The target is a RepB-like DNA primase domain-containing protein from Gammaproteobacteria.

Target sequence: MNGLVHQQDIIERQIIAMNIARFDIATRKKSGSTLAHDGLYLNQLWGLVELLREQNQAGHAVLIRPHGDHGMTLLSGLNNARLSKLKTEGFEPAVVVQYGNDLFQAWLKHDRKLEHDTSERVAKCLADKAGIDASTTHRDSYGYLANFLIPAWVQGEEQEARLVEDSGKVYSAAGELLSKYCVAVS

Starting minibinder: MRRKTVEFTLDKEELKEFLKFYFKFRGIDASDESIDKFVNSLFLDSDSDDVEVVFDFDGRYGVRIRVR

Structure prediction before any mutation:
Amino acid sequence: MNGLVHQQDIIERQIIAMNIARFDIATRKKSGSTLAHDGLYLNQLWGLVELLREQNQAGHAVLIRPHGDHGMTLLSGLNNARLSKLKTEGFEPAVVVQYGNDLFQAWLKHDRKLEHDTSERVAKCLADKAGIDASTTHRDSYGYLANFLIPAWVQGEEQEARLVEDSGKVYSAAGELLSKYCVAVS
Amino acid sequence: MRRKTVEFTLDKEELKEFLKFYFKFRGIDASDESIDKFVNSLFLDSDSDDVEVVFDFDGRYGVRIRVR
Repeated sequence: MNGLVHQQDIIERQIIAMNIARFDIATRKKSGSTLAHDGLYLNQLWGLVELLREQNQAGHAVLIRPHGDHGMTLLSGLNNARLSKLKTEGFEPAVVVQYGNDLFQAWLKHDRKLEHDTSERVAKCLADKAGIDASTTHRDSYGYLANFLIPAWVQGEEQEARLVEDSGKVYSAAGELLSKYCVAVS
Repeated sequence: MRRKTVEFTLDKEELKEFLKFYFKFRGIDASDESIDKFVNSLFLDSDSDDVEVVFDFDGRYGVRIRVR
């Protein structure tokens, strides 16, 4: 299997597990400068992959998020212990991407789409439960797209972003958690 | 402080030329063939004859291509 076909299989698994029909792709330089492609479907991504690889090889990070309003929260900066604790407490991720040695991002899938302000409050709550800096947890956050390289400027050494979990599950505690933040009348 | 964005609508051929210029401007070594491939696939799967390109000048230094 050549690298492009293998890469597409991994990328597709992540997108399916994130349960997103439309998504935003961005590349980011060390300076913070971005080029973004909003509202792509999977078939359009396949047309973009060669460009993403060229930018990635030039040292740009390759990033993804759901398009528009969505029902996910990204937690970054997790180590293995924090990830395990989240799982035992009922916050099982839909997707886990490893982007460094003992360094993980987790996409938690809510049981519903969240309104913007609710999503921000829930993200801060989840960051606190995970023991990560709430100031870095936002509803508009991009995560790493698996099977692309993490540039050395991100965490000290270049390595592949690895898809380590792709269950696609809504976490067990979603109903209980969201009942505290969501009014029954929408 | 006021958010500053500039929005343009580009058709397929205009987008190809914009991206070829933009990558050269940014010093990114992207092949014309890869750019053409992406833009062609973008419009193949779209009901629209154009896309929206957004420049974000409010300190974020971003370019965003919005697929309709």

All structures and binding effects here are computed, not measured, and may be mistaken.

What is the call on p.Arg26His/p.Ile35Val/p.Phe38Ile/p.Val67Lys: keep, cut, or indifferent?

Prediction: Cut; binding is far worse than for the reference, the best design so far (here, the starting one). No reliable complex emerges. In the reference, Phe38 on binder helix 2 nestles against target His37, Gly47, Leu48 and Leu51. Losing its ring may hurt, though the other changes could share the blame.

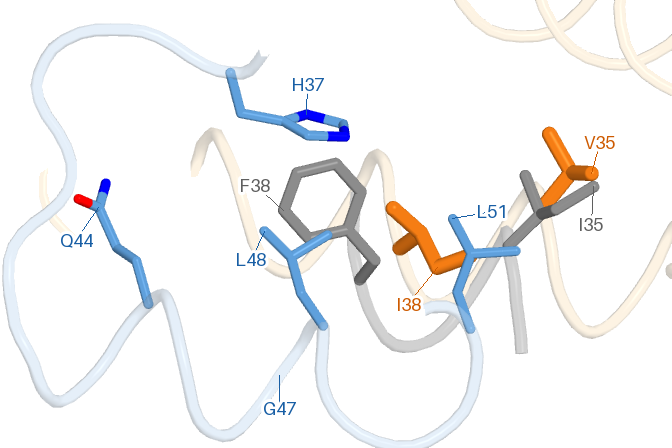
Binder p.Phe38Ile/p.Ile35Val, old side chains gray and new ones orange, with target His37, Leu48 and Leu51 in blue. Here and below, any dashes link polar atoms that lie close in one sampled model; the text goes by what most predictions agree on, which may be fewer bonds.

Is the p.Ser41Thr variant worse at binding than the reference?

Prediction: No, they are comparable, and the reference stays. Ser41 on binder helix 2 only grazes target Gln44 and Gly47. Threonine keeps the hydroxyl and rests more fully against Gly47, without evident benefit.

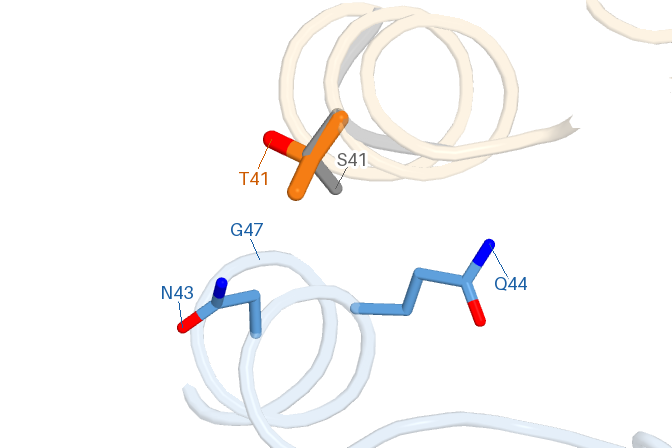
Binder p.Ser41Thr with target Asn43, Gln44 and Gly47.

Suppose p.Phe23Ile/p.Phe38Ile/p.Arg64Gln/p.Arg66Leu enters the binder. What happens to binding?

Prediction: It likely weakens greatly, so the changes are dropped. The binder cannot be placed reliably. It loses two aromatic rings that meet target Leu51, and the charge pairing binder Arg64 with target Asp38. Any of these losses could matter.

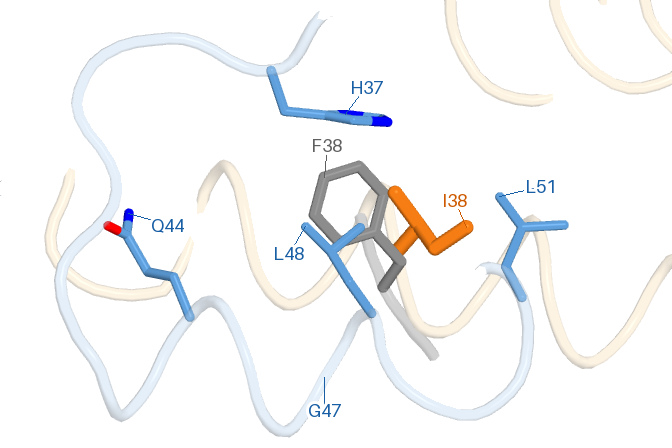
Binder p.Phe38Ile with target His37, Gly47, Leu48 and Leu51.

What is the expected binding outcome of p.Asp29Ala?

Prediction: Probably unchanged binding, so Asp29 stays. This binder loop residue skims target Glu54, and alanine makes similarly faint contact with Glu54, Gln55 and Ala58, suggesting a peripheral position.

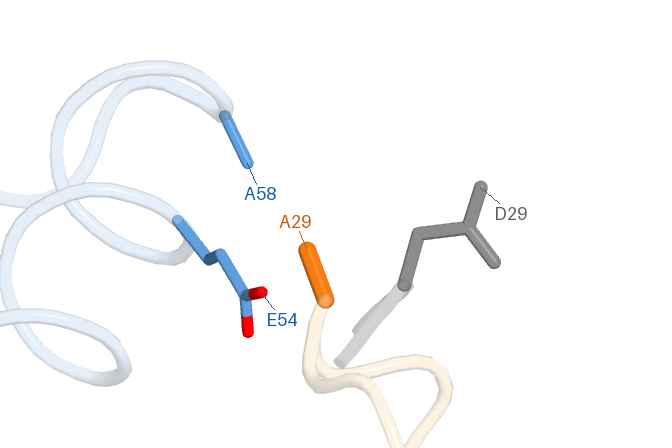
Binder p.Asp29Ala with target Glu54 and Ala58.

Keep, cut, or indifferent on p.Lys37Tyr/p.Leu42Phe/p.Tyr61Phe/p.Ile65Arg?

Prediction: Cut; binding worsens sharply, with no dependable bound structure. Tyrosine cannot reproduce the salt bridge from binder Lys37 to target Glu50, and arginine at binder position 65 may disturb strand pairing with target Ala36 and Asp38. Neither effect is isolated.

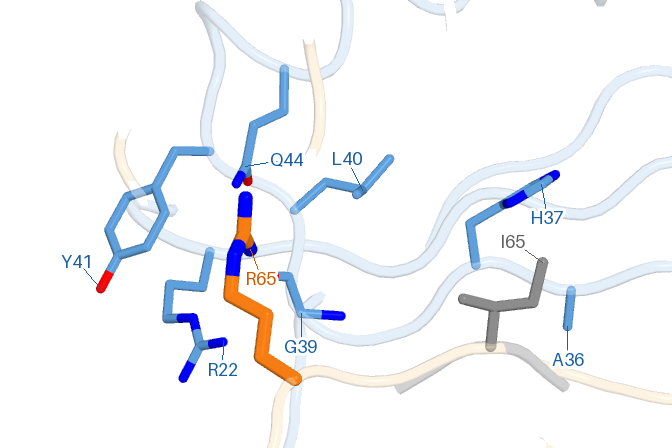
Binder p.Ile65Arg, overlaid on the reference pose, with target Ala36, His37 and Leu40.

Does the p.Asp45Asn variant bind worse than the reference?

Prediction: No, it binds better and becomes the reference. Asp45, in a binder loop, lies against target Gln44. Asparagine keeps that contact, reaches target Asn43 and adds a backbone hydrogen bond to Gln44. A neutral amide may suit these amide neighbours better than a charge does.

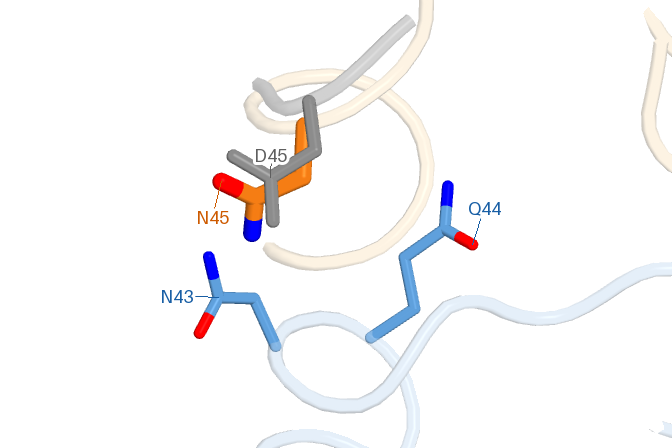
Binder p.Asp45Asn with target Asn43 and Gln44.

If p.Ile28Val is introduced, what happens to binding?

Prediction: It likely improves, and the change is carried forward. This binder loop residue trades contact with target His60 for Glu54 and Gln55. Binder Tyr22, Phe23 and Arg26 gain contacts with target Leu35, Gln55 and Lys29, respectively, although others lapse, including binder Asn45's new hydrogen bond. The smaller side chain may let helix 1 settle differently.

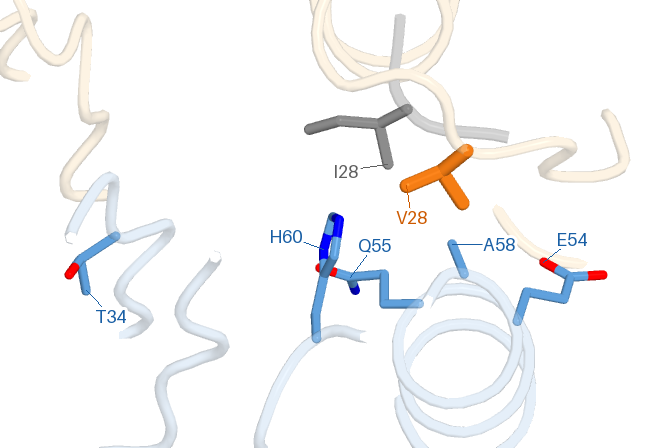
Binder p.Ile28Val with target Glu54, Gln55 and His60.

What binding outcome is expected from p.Arg60Pro?

Prediction: Probably diminished binding, so the reference stands. Arg60, in a binder loop, lies along target Gly32 and Ser33, with a backbone hydrogen bond to the latter. Proline merely brushes Gly32, and that looser hold may explain the decline.

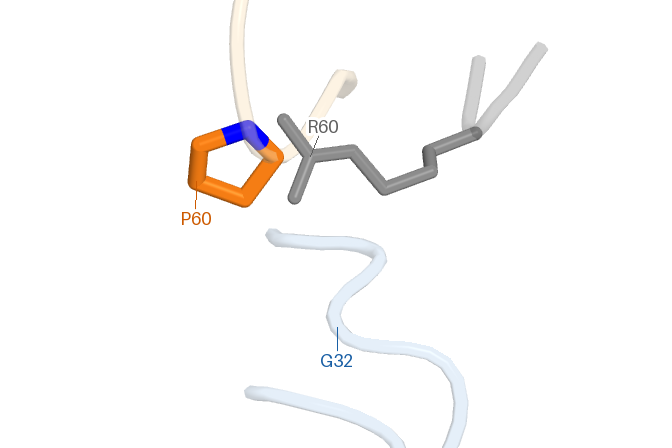
Binder p.Arg60Pro with target Gly32, the old binder overlaid on the new pose.

What is the call on p.Ser41Ala: keep, cut, or indifferent?

Prediction: Cut; binding worsens. Both residues touch target Gln44 and Gly47 only lightly, but binder Ile35 loses contact with target Leu51. Since threonine is tolerated here, the hydroxyl may matter, though the local contacts do not show why.

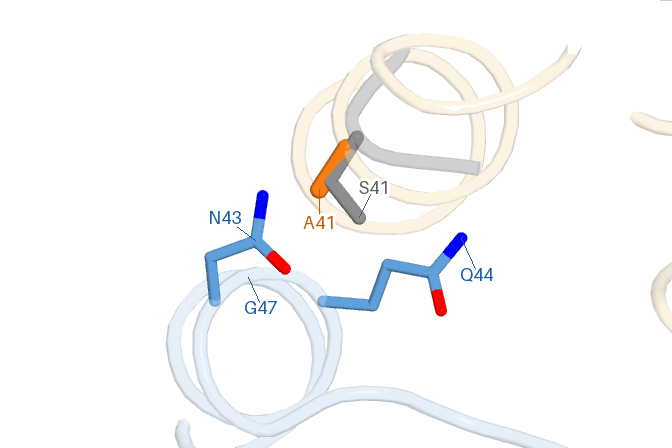
Binder p.Ser41Ala with target Asn43, Gln44 and Gly47.

Is the p.Arg26Phe variant a weaker binder than the reference?

Prediction: No, they are comparable, and the change is not adopted. Arg26 on binder helix 1 contacts target Lys29 and His60 and hydrogen-bonds to Ser33. Phenylalanine keeps only the Lys29 contact, but new interactions, including a hydrogen bond from binder Tyr22 to that lysine, may compensate.

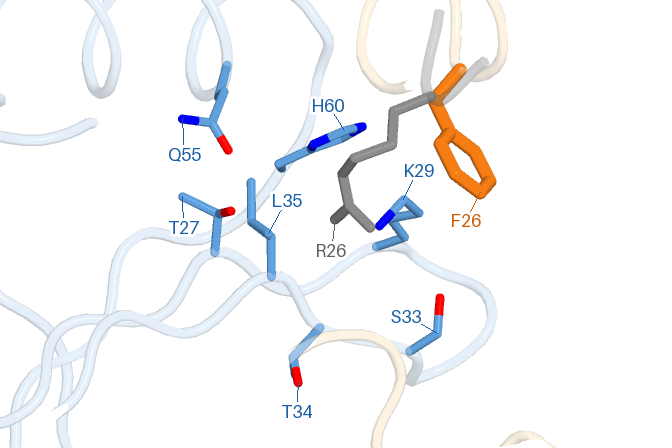
Binder p.Arg26Phe with target Lys29, Ser33 and His60.

Suppose the binder carries p.Val63Tyr. How does binding respond?

Prediction: It probably weakens severely, so Val63 stays. On binder strand 3, valine rests against target Leu35 and pairs its backbone with Thr34 and Ala36. Tyrosine touches target Leu35 and His37 but loses those hydrogen bonds, suggesting that its bulk pries the strands apart.

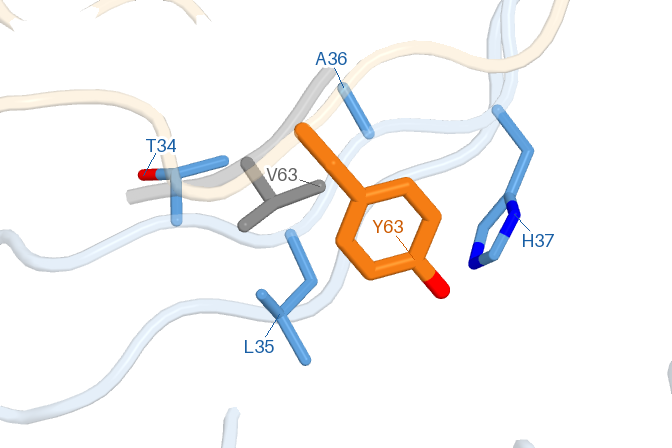
Binder p.Val63Tyr with target Thr34, Leu35, Ala36 and His37.

What is the expected outcome of p.Arg26Gln/p.Ser31Lys/p.Arg60Pro/p.Tyr61Leu?

Prediction: Probably improved binding, and all four changes enter the reference. Where binder Tyr61 only grazes target Ser33, Leu61 makes backbone hydrogen bonds to Ser33 and Thr34, apparently extending the strand pairing. Binder Pro60 lies along target Ser31, Gly32 and Ser33. Binder Gln26 hydrogen-bonds to target Lys29 instead of Ser33, removing a positive charge near that lysine. Binder Lys31 bonds to target Glu54 through its backbone and brings an opposite charge nearby. No single change earns the credit, and proline's earlier setback suggests that context matters.

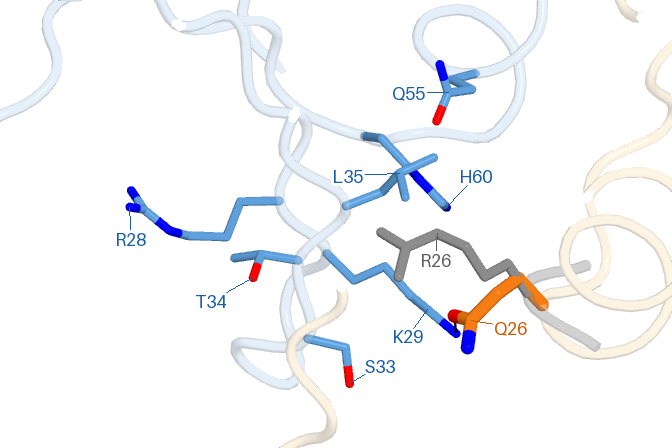
Binder p.Arg26Gln with target Lys29, Ser33 and His60.

Keep, cut, or indifferent on p.Gln26Asn/p.Lys31Glu/p.Leu42Arg/p.Leu61Phe?

Prediction: Cut; binding is far worse, and no trustworthy arrangement emerges. The shorter binder Asn26 may not reach target Lys29, binder Glu31 may repel target Glu54, and binder Phe61 may upset the backbone pairing. These possibilities cannot be separated.

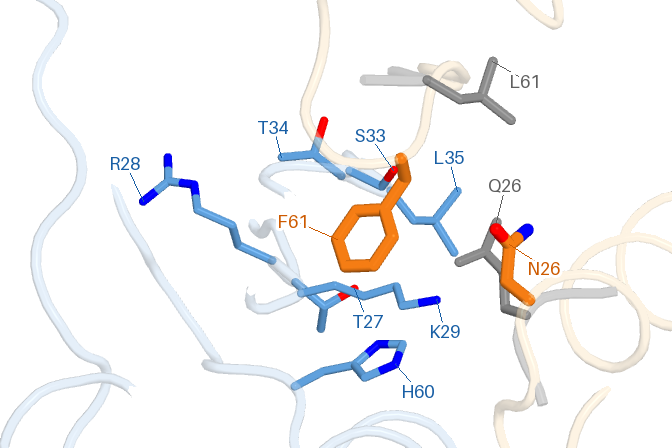
Binder p.Leu61Phe/p.Gln26Asn, overlaid on the reference pose, with target Lys29, Ser33 and Thr34.

Does the p.Thr9Phe variant bind less well than the reference?

Prediction: No, they are about equal, and Thr9 stays. Neither residue at this site on binder strand 1 keeps lasting contact with the target, which probably explains the indifference.

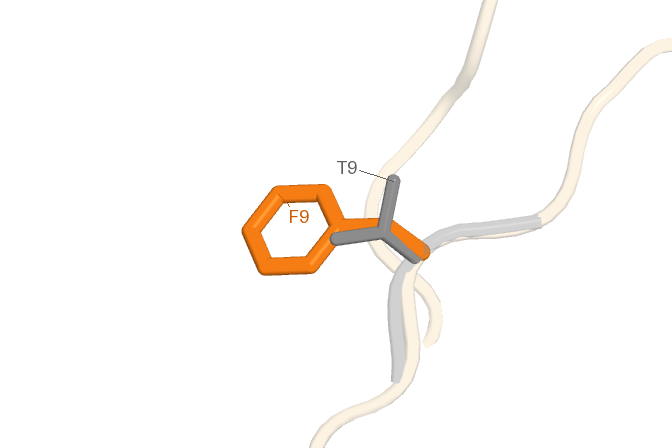
Binder p.Thr9Phe, with no target residue near enough to draw.

If p.Phe23Arg is introduced, what becomes of binding?

Prediction: It probably weakens drastically, so Phe23 stays. This ring on binder helix 1 lies against target Leu35, Leu51 and Gln55. With arginine, no convincing complex is modelled, plausibly because burying a charge against two leucines is costly.

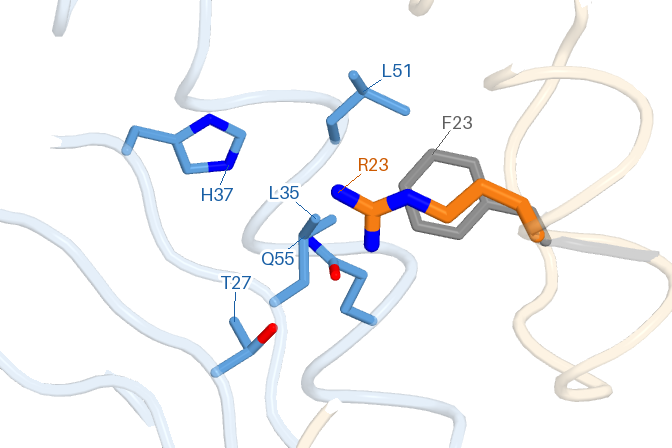
Binder p.Phe23Arg, overlaid on the reference pose, with target Leu35, Leu51 and Gln55.

What binding outcome is expected from p.Ile65Ser?

Prediction: Probably greatly diminished binding, so Ile65 stays. Serine preserves binder strand 3's backbone bonds to target Ala36 and Asp38 and adds a hydrogen bond to His37, while binder Val67 loses its packing against target Asp38. These contacts hardly explain so large a drop; isoleucine's hydrophobic bulk and preference for strands may support the binder's fold.

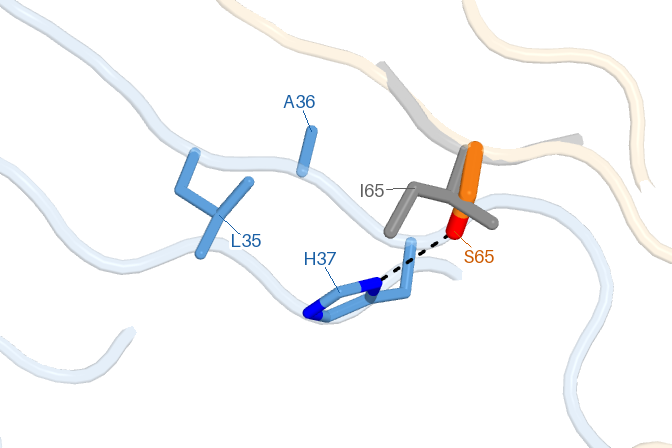
Binder p.Ile65Ser with target Leu35, Ala36 and His37.

Which design comes out best overall?

Prediction: The one carrying p.Arg26Gln/p.Ile28Val/p.Ser31Lys/p.Asp45Asn/p.Arg60Pro/p.Tyr61Leu. It is expected to bind far better than the starting design, and its interface is modelled with confidence.

Final sequence: MRRKTVEFTLDKEELKEFLKFYFKFQGVDAKDESIDKFVNSLFLNSDSDDVEVVFDFDGPLGVRIRVR

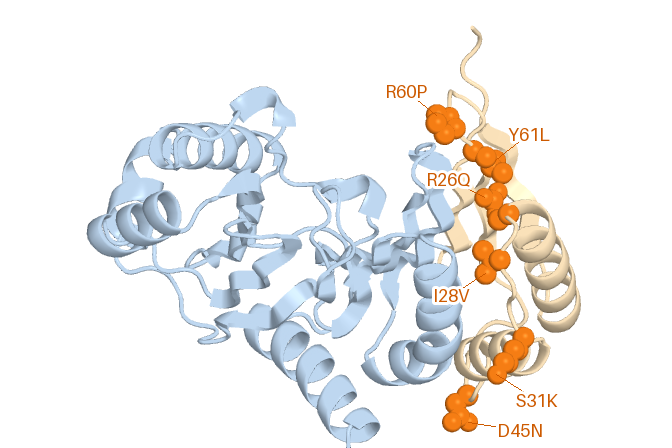
The final complex, target pale blue and binder pale orange, with side chains that differ from the start as orange spheres.

What does this target want from a binder?

The predictions favor a hydrophobic centre beside a paired strand. Binder Tyr22, Phe23, Ile35 and Phe38 cover the patch around target Leu35 and Leu51, while the backbones of binder Leu61, Val63, Ile65 and Val67 pair with target Thr34, Ala36 and Asp38. Positive side chains at binder positions 37 and 64 meet target Glu50 and Asp38.

Around that centre, they favor binder Val28, Asn45, a small hydroxyl-bearing residue at 41, and Gln26, Lys31, Pro60 and Leu61 as a set. They disfavor arginine at binder position 23, a bulky ring at 63, serine at 65, alanine at 41 and proline at 60 on its own. Replacing binder Phe38 or the salt-bridging residues also looks risky, though that evidence comes only from combined changes.